# Designing a minibinder against a DUF4440 domain-containing protein

The surface this binder covers is a mostly hydrophobic helical stretch near the target's N-terminus, bordered by acidic side chains and neighboring loops. The target is a DUF4440 domain-containing protein from Cytophagales, and the binder is a helical protein of 69 residues. Every structure here, and every verdict on whether a change helps, hurts or preserves binding, comes from computation rather than measurement.

Target sequence: MSTHEIHPFIPYIAAILFKCEEVDIKQVLKNQVECWNSGDLECYMEGYWRSDQLMFVGKKGVTYGWESTLSMYQKSYPSKEKMGFLEMDIKDIYPLSEDYWFVIGQWKLTRSGDTPQGYFSLLFRMIDGEWKVVVDHSS

Starting binder: NNKKVNALIESIIELIKMMIKYKYPAEEGLEILDMAKRFADRRNVESKYQPEFKKLEKELKAQLEAEKQ

Backbone model:
């Protein structure tokens, strides 16, 4: 039996396990877009770690905590008209470890009067069997 | 979802069974089993598969000892 056949199984298994995680992380972001586009900010916030240690880094500074981040979104987007239609374009996604992934993407809102857009960097962490955003840096 | 996670773990378990049957090196089987156990733990489904994991681990460790003979 050839010794090189033994090694192909391990990289193959690693690849399919990481692919499973990549698909699930993309699904978290897809669910957030759907929540946003239905006008439901609390649904959108389900993608974030429900903890006082959640970090949201925006143009105005750093917001700590799930509740404070929700409040910030409610103030910035007080109506479905201000929320607009959200699109996300994932530019890069890669594992840092089995429990941490990093995502870079571009967001765009289509709404009456303007089309604001920007970039995001997200640190995802596996928490209690689910991928959650633990750091969001959006500009 | 849980269905996809469970199906993947069960497929890996079947791969390990085939590796045991066809006498692939036990060390590789043990490494793959450990990967499956860590994945199941991360996804909060390890308890569902713990009896099978224990059975496979015992079998692979016995095979590993036989290979050293």
């Amino acid at each position: 039996m050839s010794t090189h056949e033994i090694h192909p199984f391990i990289p193959y298994i690693a690849a399919i396990l990481f692919k499973c995680e990549e698909v699930d992380i993309k699904q978290v972001l897809k669910n957030q877009v759907e929540c946003w586009n239905s006008g439901d900010l609390e649904c959108y916030m389900e993608g974030y770690w429900r903890s006082d240690q959640l970090m949201f880094v925006g143009k105005k500074g750093v917001t700590y905590g799930w509740e404070s981040t929700l409040s910030m979104y409610q103030k910035s987007y007080p109506s479905k008209e201000k929320m607009g239609f959200l699109e996300m374009d994932i530019k890069d996604i890669y594992p840092l470890s089995e429990d941490y992934w990093f995502v870079i993407g571009q967001w765009k809102l289509t709404r009456s009067g303007d089309t604001p857009q920007g970039y995001f960097s997200l640190l995802f962490r596996m928490i209690d069997g689910e991928w959650k955003v633990v750091v969001d840096h959006s500009s | 979802n849980n269905k996809k996670v469970n199906a993947l773990i069960e497929s890996i378990i079947e791969l390990i069974k085939m590796m045991i049957k066809y006498k692939y090196p036990a060390e590789e089987g043990l490494e793959i089993l450990d990967m499956a156990k860590r994945f199941a733990d991360r996804r909060n489904v390890e308890s569902k598969y713990q009896p099978e994991f224990k059975k496979l681990e015992k079998e692979l460790k016995a095979q590993l000892e036989a290979e050293k003979q």

The binder's first two helices cover target F9, I10, I13, L17 and C20, while its basic residues pair with target E21, D24 and E98. All changes are in the binder. Each variant is built on, and compared with, the best design so far, called the working design.

Variant 1. L8V shortens a first-helix leucine that rests on target I16, L17 and C20. R43K replaces a second-helix arginine that pairs with target E21 and D24 and touches M126. Predicted affinity goes down sharply, and no reliable complex emerges. Both replacements have less reach, which may matter, but their effects cannot be separated.

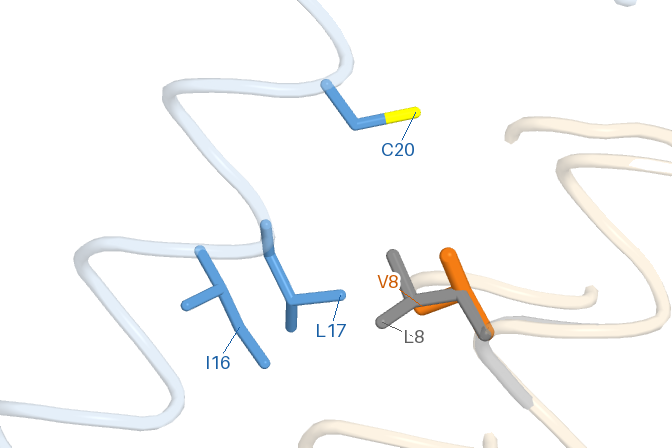
L8V overlaid on the earlier pose, with the old side chain gray, the new one orange, and target I16, L17 and C20 blue. Throughout, dashed lines are the polar contacts of just the one model drawn; the description keeps to bonds found in a majority of the models.

Variant 2. N1S changes the N-terminal residue, which grazes target D24, and I9V a first-helix residue with no lasting target contact. E28Y replaces a second-helix glutamate lying against target I10. Honestly, this mutant looks like a wash in the prediction. Y28 hydrogen-bonds to the backbone of target E5 and joins binder Y24 against target H7, while binder I32 loses target F9. Gains and losses may cancel.

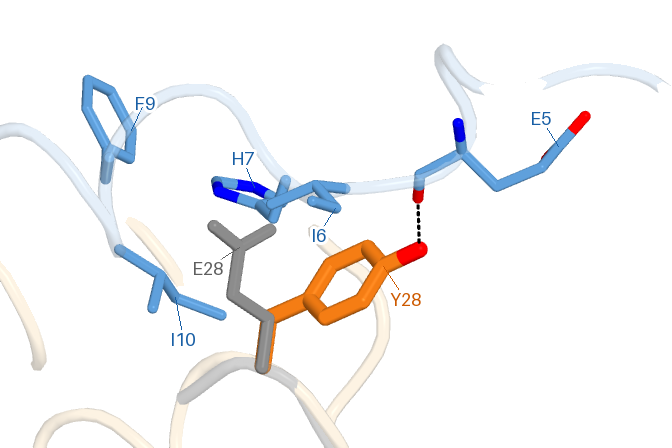
E28Y with target E5, H7, F9 and I10.

Variant 3. I12V trims a first-helix residue touching target I13, and E31R reverses the charge of a second-helix residue touching target I10. With these changes, the binder is expected to bind far less tightly. The model finds no convincing placement, and either the lost bulk or the reversed charge could be responsible.

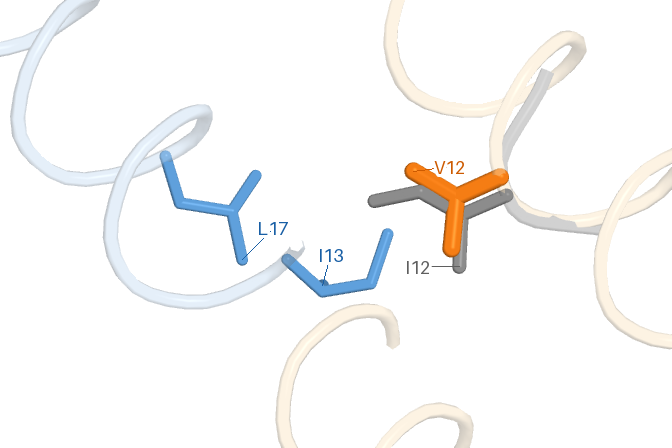
I12V with target I13 and L17.

Variant 4. L15F enlarges a first-helix leucine that sits on target F9 and I13, and E28M removes the charge beside target I10. The pair is predicted to disfavor binding. The binder adopts a different pose, with F15 on target F102, S121, L123, V135 and H137, and M28 on target Y100. The greasier face may suit another patch, though the move brings no advantage.

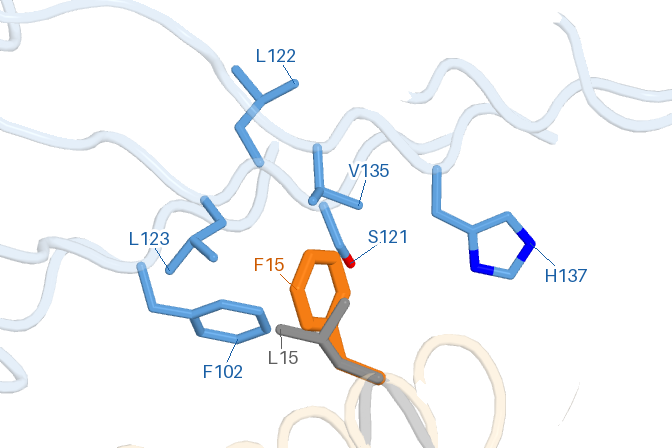
L15F with target F102, S121, L123, V135 and H137, the old binder overlaid on the new pose.

Variant 5. K23N replaces a lysine in the loop between the first two helices, where it has no stable contact with the target. Predicted affinity goes up substantially, and this becomes the working design. N23 makes no stable contact either, so contacts do not explain the gain. Asparagine often suits turns and might help position its neighbors.

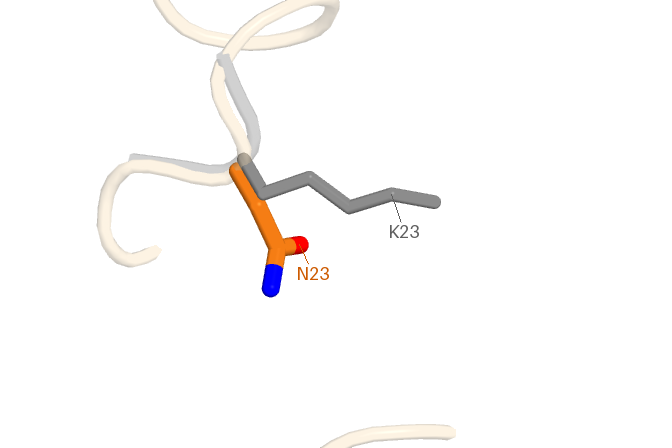
K23N, with no target residue near enough to draw.

Variant 6. E31K puts lysine in place of the glutamate against target I10. This mutant looks like a big step backward in the model, which cannot place it with confidence. Here the change stands alone. Together with variant 3, it suggests that position 31 needs its glutamate or tolerates positive charge poorly, though contact with an isoleucine does not explain why.

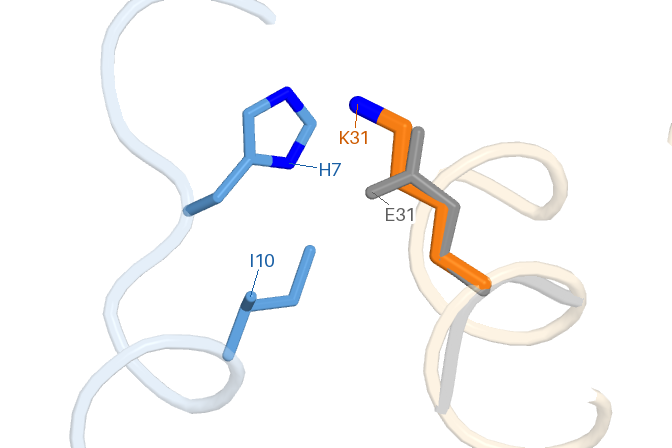
E31K overlaid on the earlier pose, with target H7 and I10.

Variant 7. M18L changes a first-helix residue that brushes target F9. E28Y replaces a glutamate that now touches target H7, F9 and I10 and hydrogen-bonds to the F9 backbone. R43L removes the arginine pairing with target E21 and D24. The binder is expected to bind much less tightly, and no dependable pose is found. Y28 was tolerated in variant 2, which casts suspicion on the lost salt bridges, but E28 has since gained contacts and M18L may also contribute.

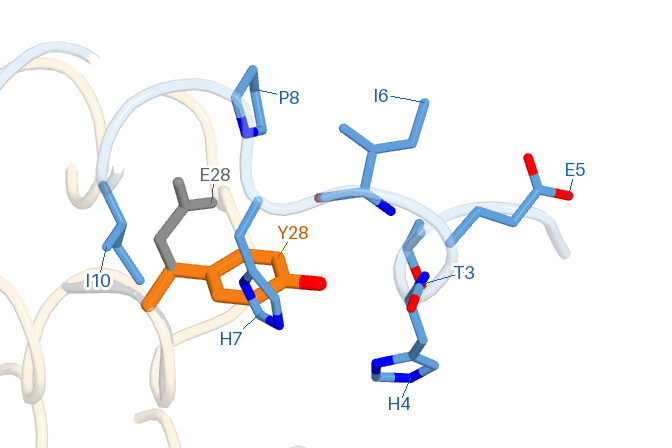
E28Y overlaid on the earlier pose, with target H7, P8 and I10.

Variant 8. N1S alters the terminus, now clear of the target, and N44L alters a loop residue just after the second helix that skims target D128 and G129. Together they are predicted to favor binding, and both enter the working design. L44 settles against that target loop, and binder E28 adds a hydrogen bond to the backbone of target I10. S1 stays out of contact, so leucine's packing is the likelier cause, although it is not tested alone.

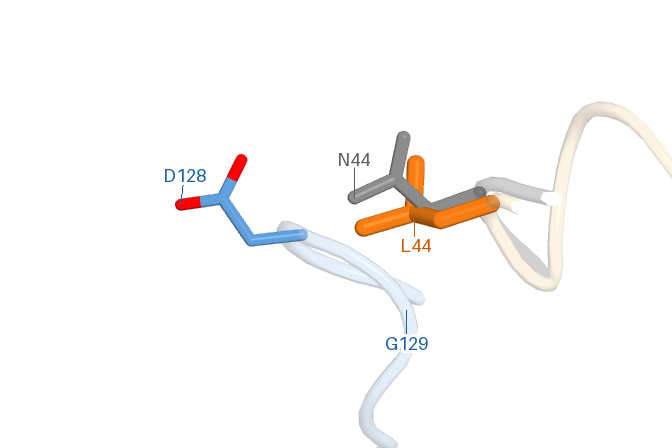
N44L with target D128 and G129.

Variant 9. E28D shortens the glutamate that lies along target H7 to I10 and bonds to the backbone there. F39M replaces a second-helix ring on target L17 and C20, and L44R puts a charge against target D128 and G129. Predicted affinity drops steeply, leaving no trustworthy pose. Contacts are disturbed all along the interface, so no single change can be blamed.

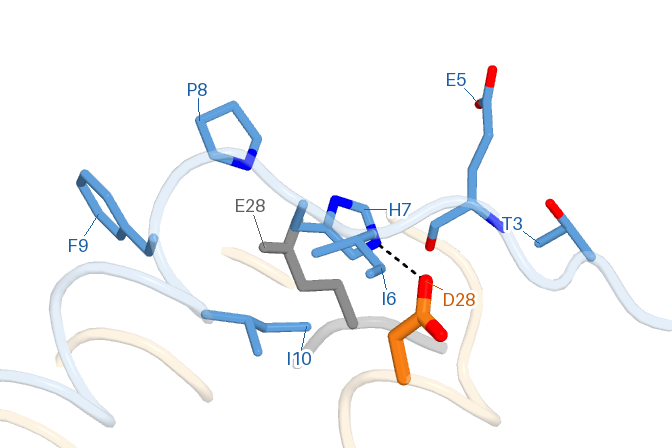
E28D with target H7, P8, F9 and I10.

Variant 10. E28Q neutralizes the glutamate bonded to the backbone of target F9 and I10, and F39H puts a polar ring over target L17 and C20. Honestly, the prediction looks like a major setback. Q28 keeps only target H7. H39 keeps target L17 and hydrogen-bonds to E21 but loses C20, and binder K4 loses its salt bridge to target D24. A carboxylate accepts backbone hydrogen bonds better than an amide does, which may be part of the cost.

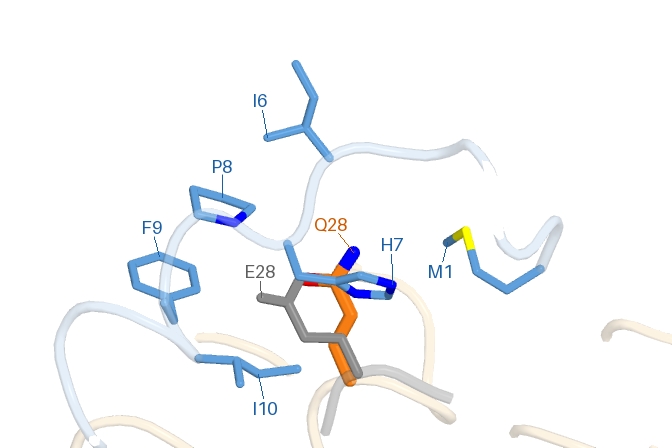
E28Q with target H7, P8, F9 and I10.

Variant 11. K4R changes a first-helix lysine that touches target C20 and pairs with D24. A36V, in the second helix, and P51K, in the third, change residues without persistent target contacts. The binder is expected to bind more tightly, and all three join the working design. R4 keeps the salt bridge and shifts onto target V23, while binder I12 gains target L17 and binder F39 gains target E21. V36 and K51 remain off the interface. Arginine's reach or a steadier third helix without proline could help, but neither is isolated.

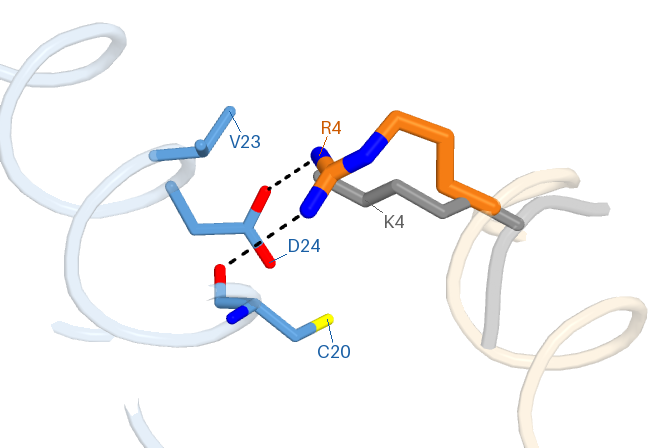
K4R with target C20, V23 and D24.

Variant 12. R4M removes the charge facing target D24, L8W enlarges the leucine on target I16, L17 and C20, and E28D shortens the glutamate bonded to the target backbone. This combination is predicted to strongly disfavor binding. M4 touches target C20 and V23 but forms no salt bridge, both W8 and binder M35 lose target L17, and D28 trades its backbone bonds for a hydrogen bond to target H7. New links from binder S1 to target D24 and binder R42 to target E21 apparently cannot compensate.

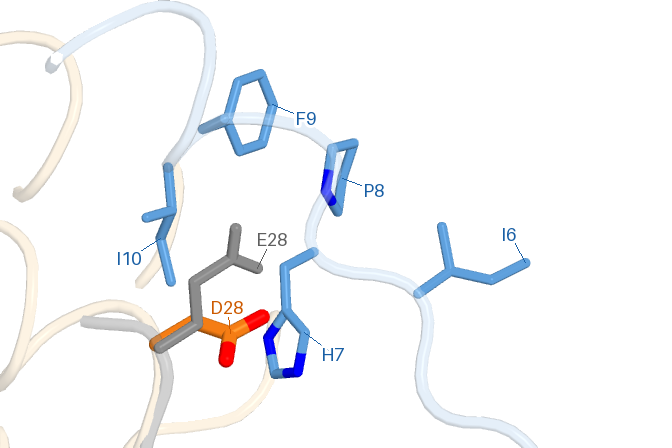
E28D with target H7, P8, F9 and I10.

Variant 13. N2K changes an N-terminal residue that does not engage the target, and R38Y replaces a second-helix arginine paired with target E98. Predicted affinity goes down. K2 remains unengaged. Y38 touches target E98 and hydrogen-bonds to D99, but binder R42 also lets go of E98. This acidic loop probably prefers charged partners to a neutral ring.

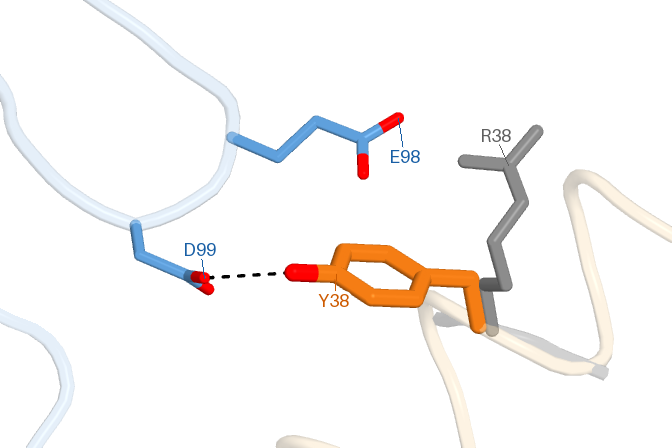
R38Y with target E98 and D99.

Variant 14. Y24W enlarges the loop aromatic that rests on target F9. The modelled result looks like a wash, and Y24 stays. W24 keeps target F9 and adds P8, while binder M35 picks up target I10. Either ring seems adequate here, and extra contact need not improve a prediction.

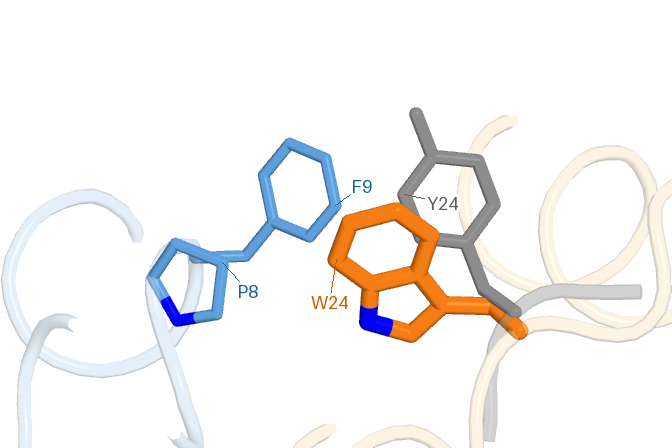
Y24W with target P8 and F9.

Variant 15. R42Y replaces the second-helix arginine that lies against target E98 and forms a salt bridge with it. With R42Y, the binder is expected to bind far less tightly, and its placement becomes uncertain. This lone change suggests that tyrosine cannot stand in for a long, positive side chain among the target's acids.

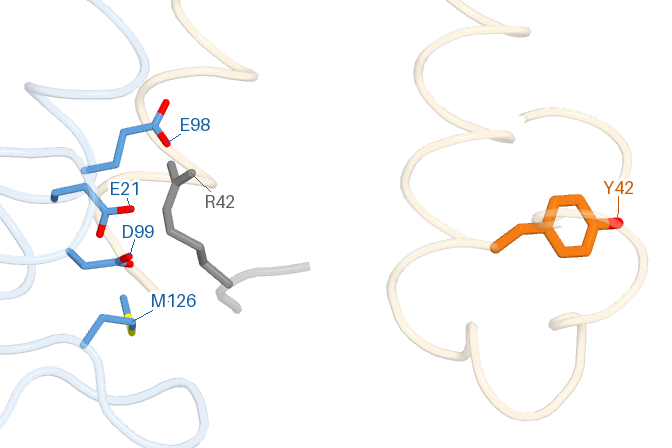
R42Y overlaid on the earlier pose, with target E21, E98, D99 and M126.

Variant 16. R38K and R42K replace the arginines paired with target E98, and R43L replaces the one contacting target E21, D24 and M126. The set is predicted to disfavor binding severely, with no credible complex. Lysine keeps the charge but lacks arginine's broad hydrogen-bonding group, and leucine offers neither. R43L also appears in variant 7, so the lysines may not be at fault.

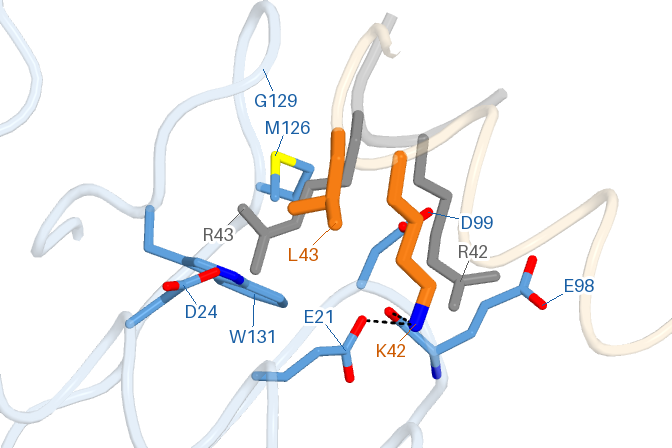
R42K and R43L with target E21, D24, E98 and M126.

Variant 17. E31G removes the side chain against target I10, and F39V shrinks the ring covering target L17, C20 and E21. Predicted affinity falls a long way. G31 hardly reaches target I10 and V39 retains only L17, although binder R4 gains target C20. Lost packing is a plausible cause, and glycine may also loosen the helix.

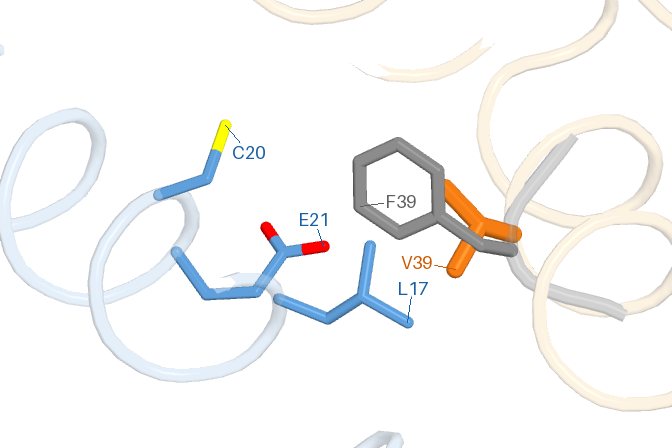
F39V with target L17, C20 and E21.

Variant 18. F39R places a charged side chain where the ring covers target L17, C20 and E21. Honestly, this mutant looks like a large step backward in the prediction. R39 touches target L17, hydrogen-bonds to its backbone and forms a salt bridge with E21, but loses C20. Since this change stands alone, it suggests that phenylalanine's broad nonpolar cover is worth more here than added polar bonds.

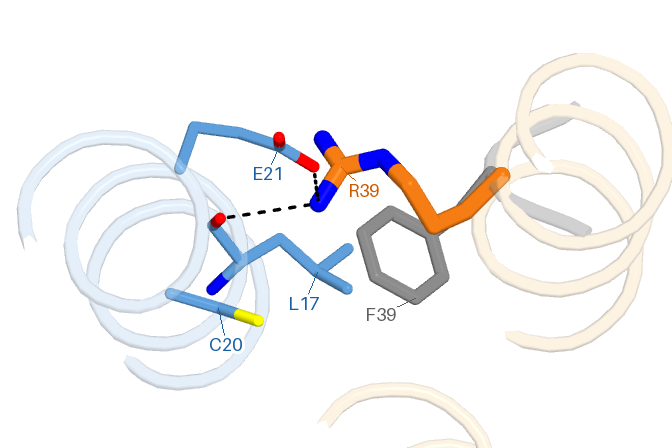
F39R with target L17, C20 and E21.

The best design overall is variant 11, which carries N1S, K4R, K23N, A36V, N44L and P51K. It has a confidently modelled interface and is predicted to bind far better than the starting binder.

Final binder: SNKRVNALIESIIELIKMMIKYNYPAEEGLEILDMVKRFADRRLVESKYQKEFKKLEKELKAQLEAEKQ

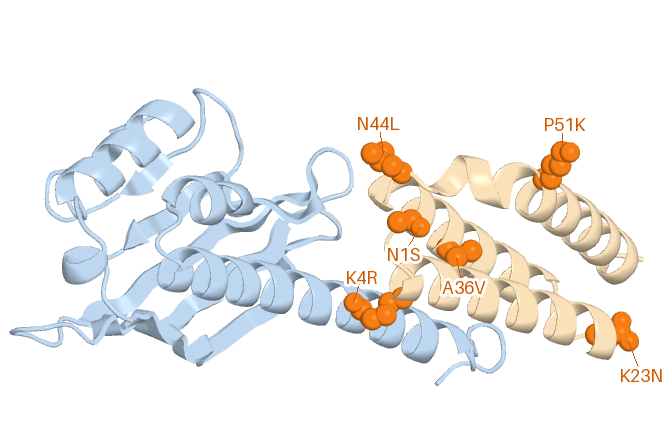
The final complex, with the target pale blue, the binder pale orange, and side chains that differ from the start as orange spheres.

Against this target, the predictions favor a nonpolar center. Binder L8, I12, L15, M19, I32, M35 and F39 cover the target helix from F9 to C20, with phenylalanine preferred at 39 over every replacement tried. At one end, they favor tyrosine or tryptophan at binder position 24, glutamate at 28 to meet the backbone of target F9 and I10, and glutamate at 31. Asparagine at 23 helps without a lasting contact. At the other end, the best model has binder R4, R38, R42 and R43 facing target E21, D24 and E98, with binder L44 against target D128 and G129.

The clearest things to avoid, each tested alone, are lysine at binder position 31, arginine at 39 and tyrosine at 42. Resizing the central hydrophobic residues, shortening or neutralizing E28, and replacing the other interface arginines also look unfavorable in the predictions, though that evidence comes only from combined changes.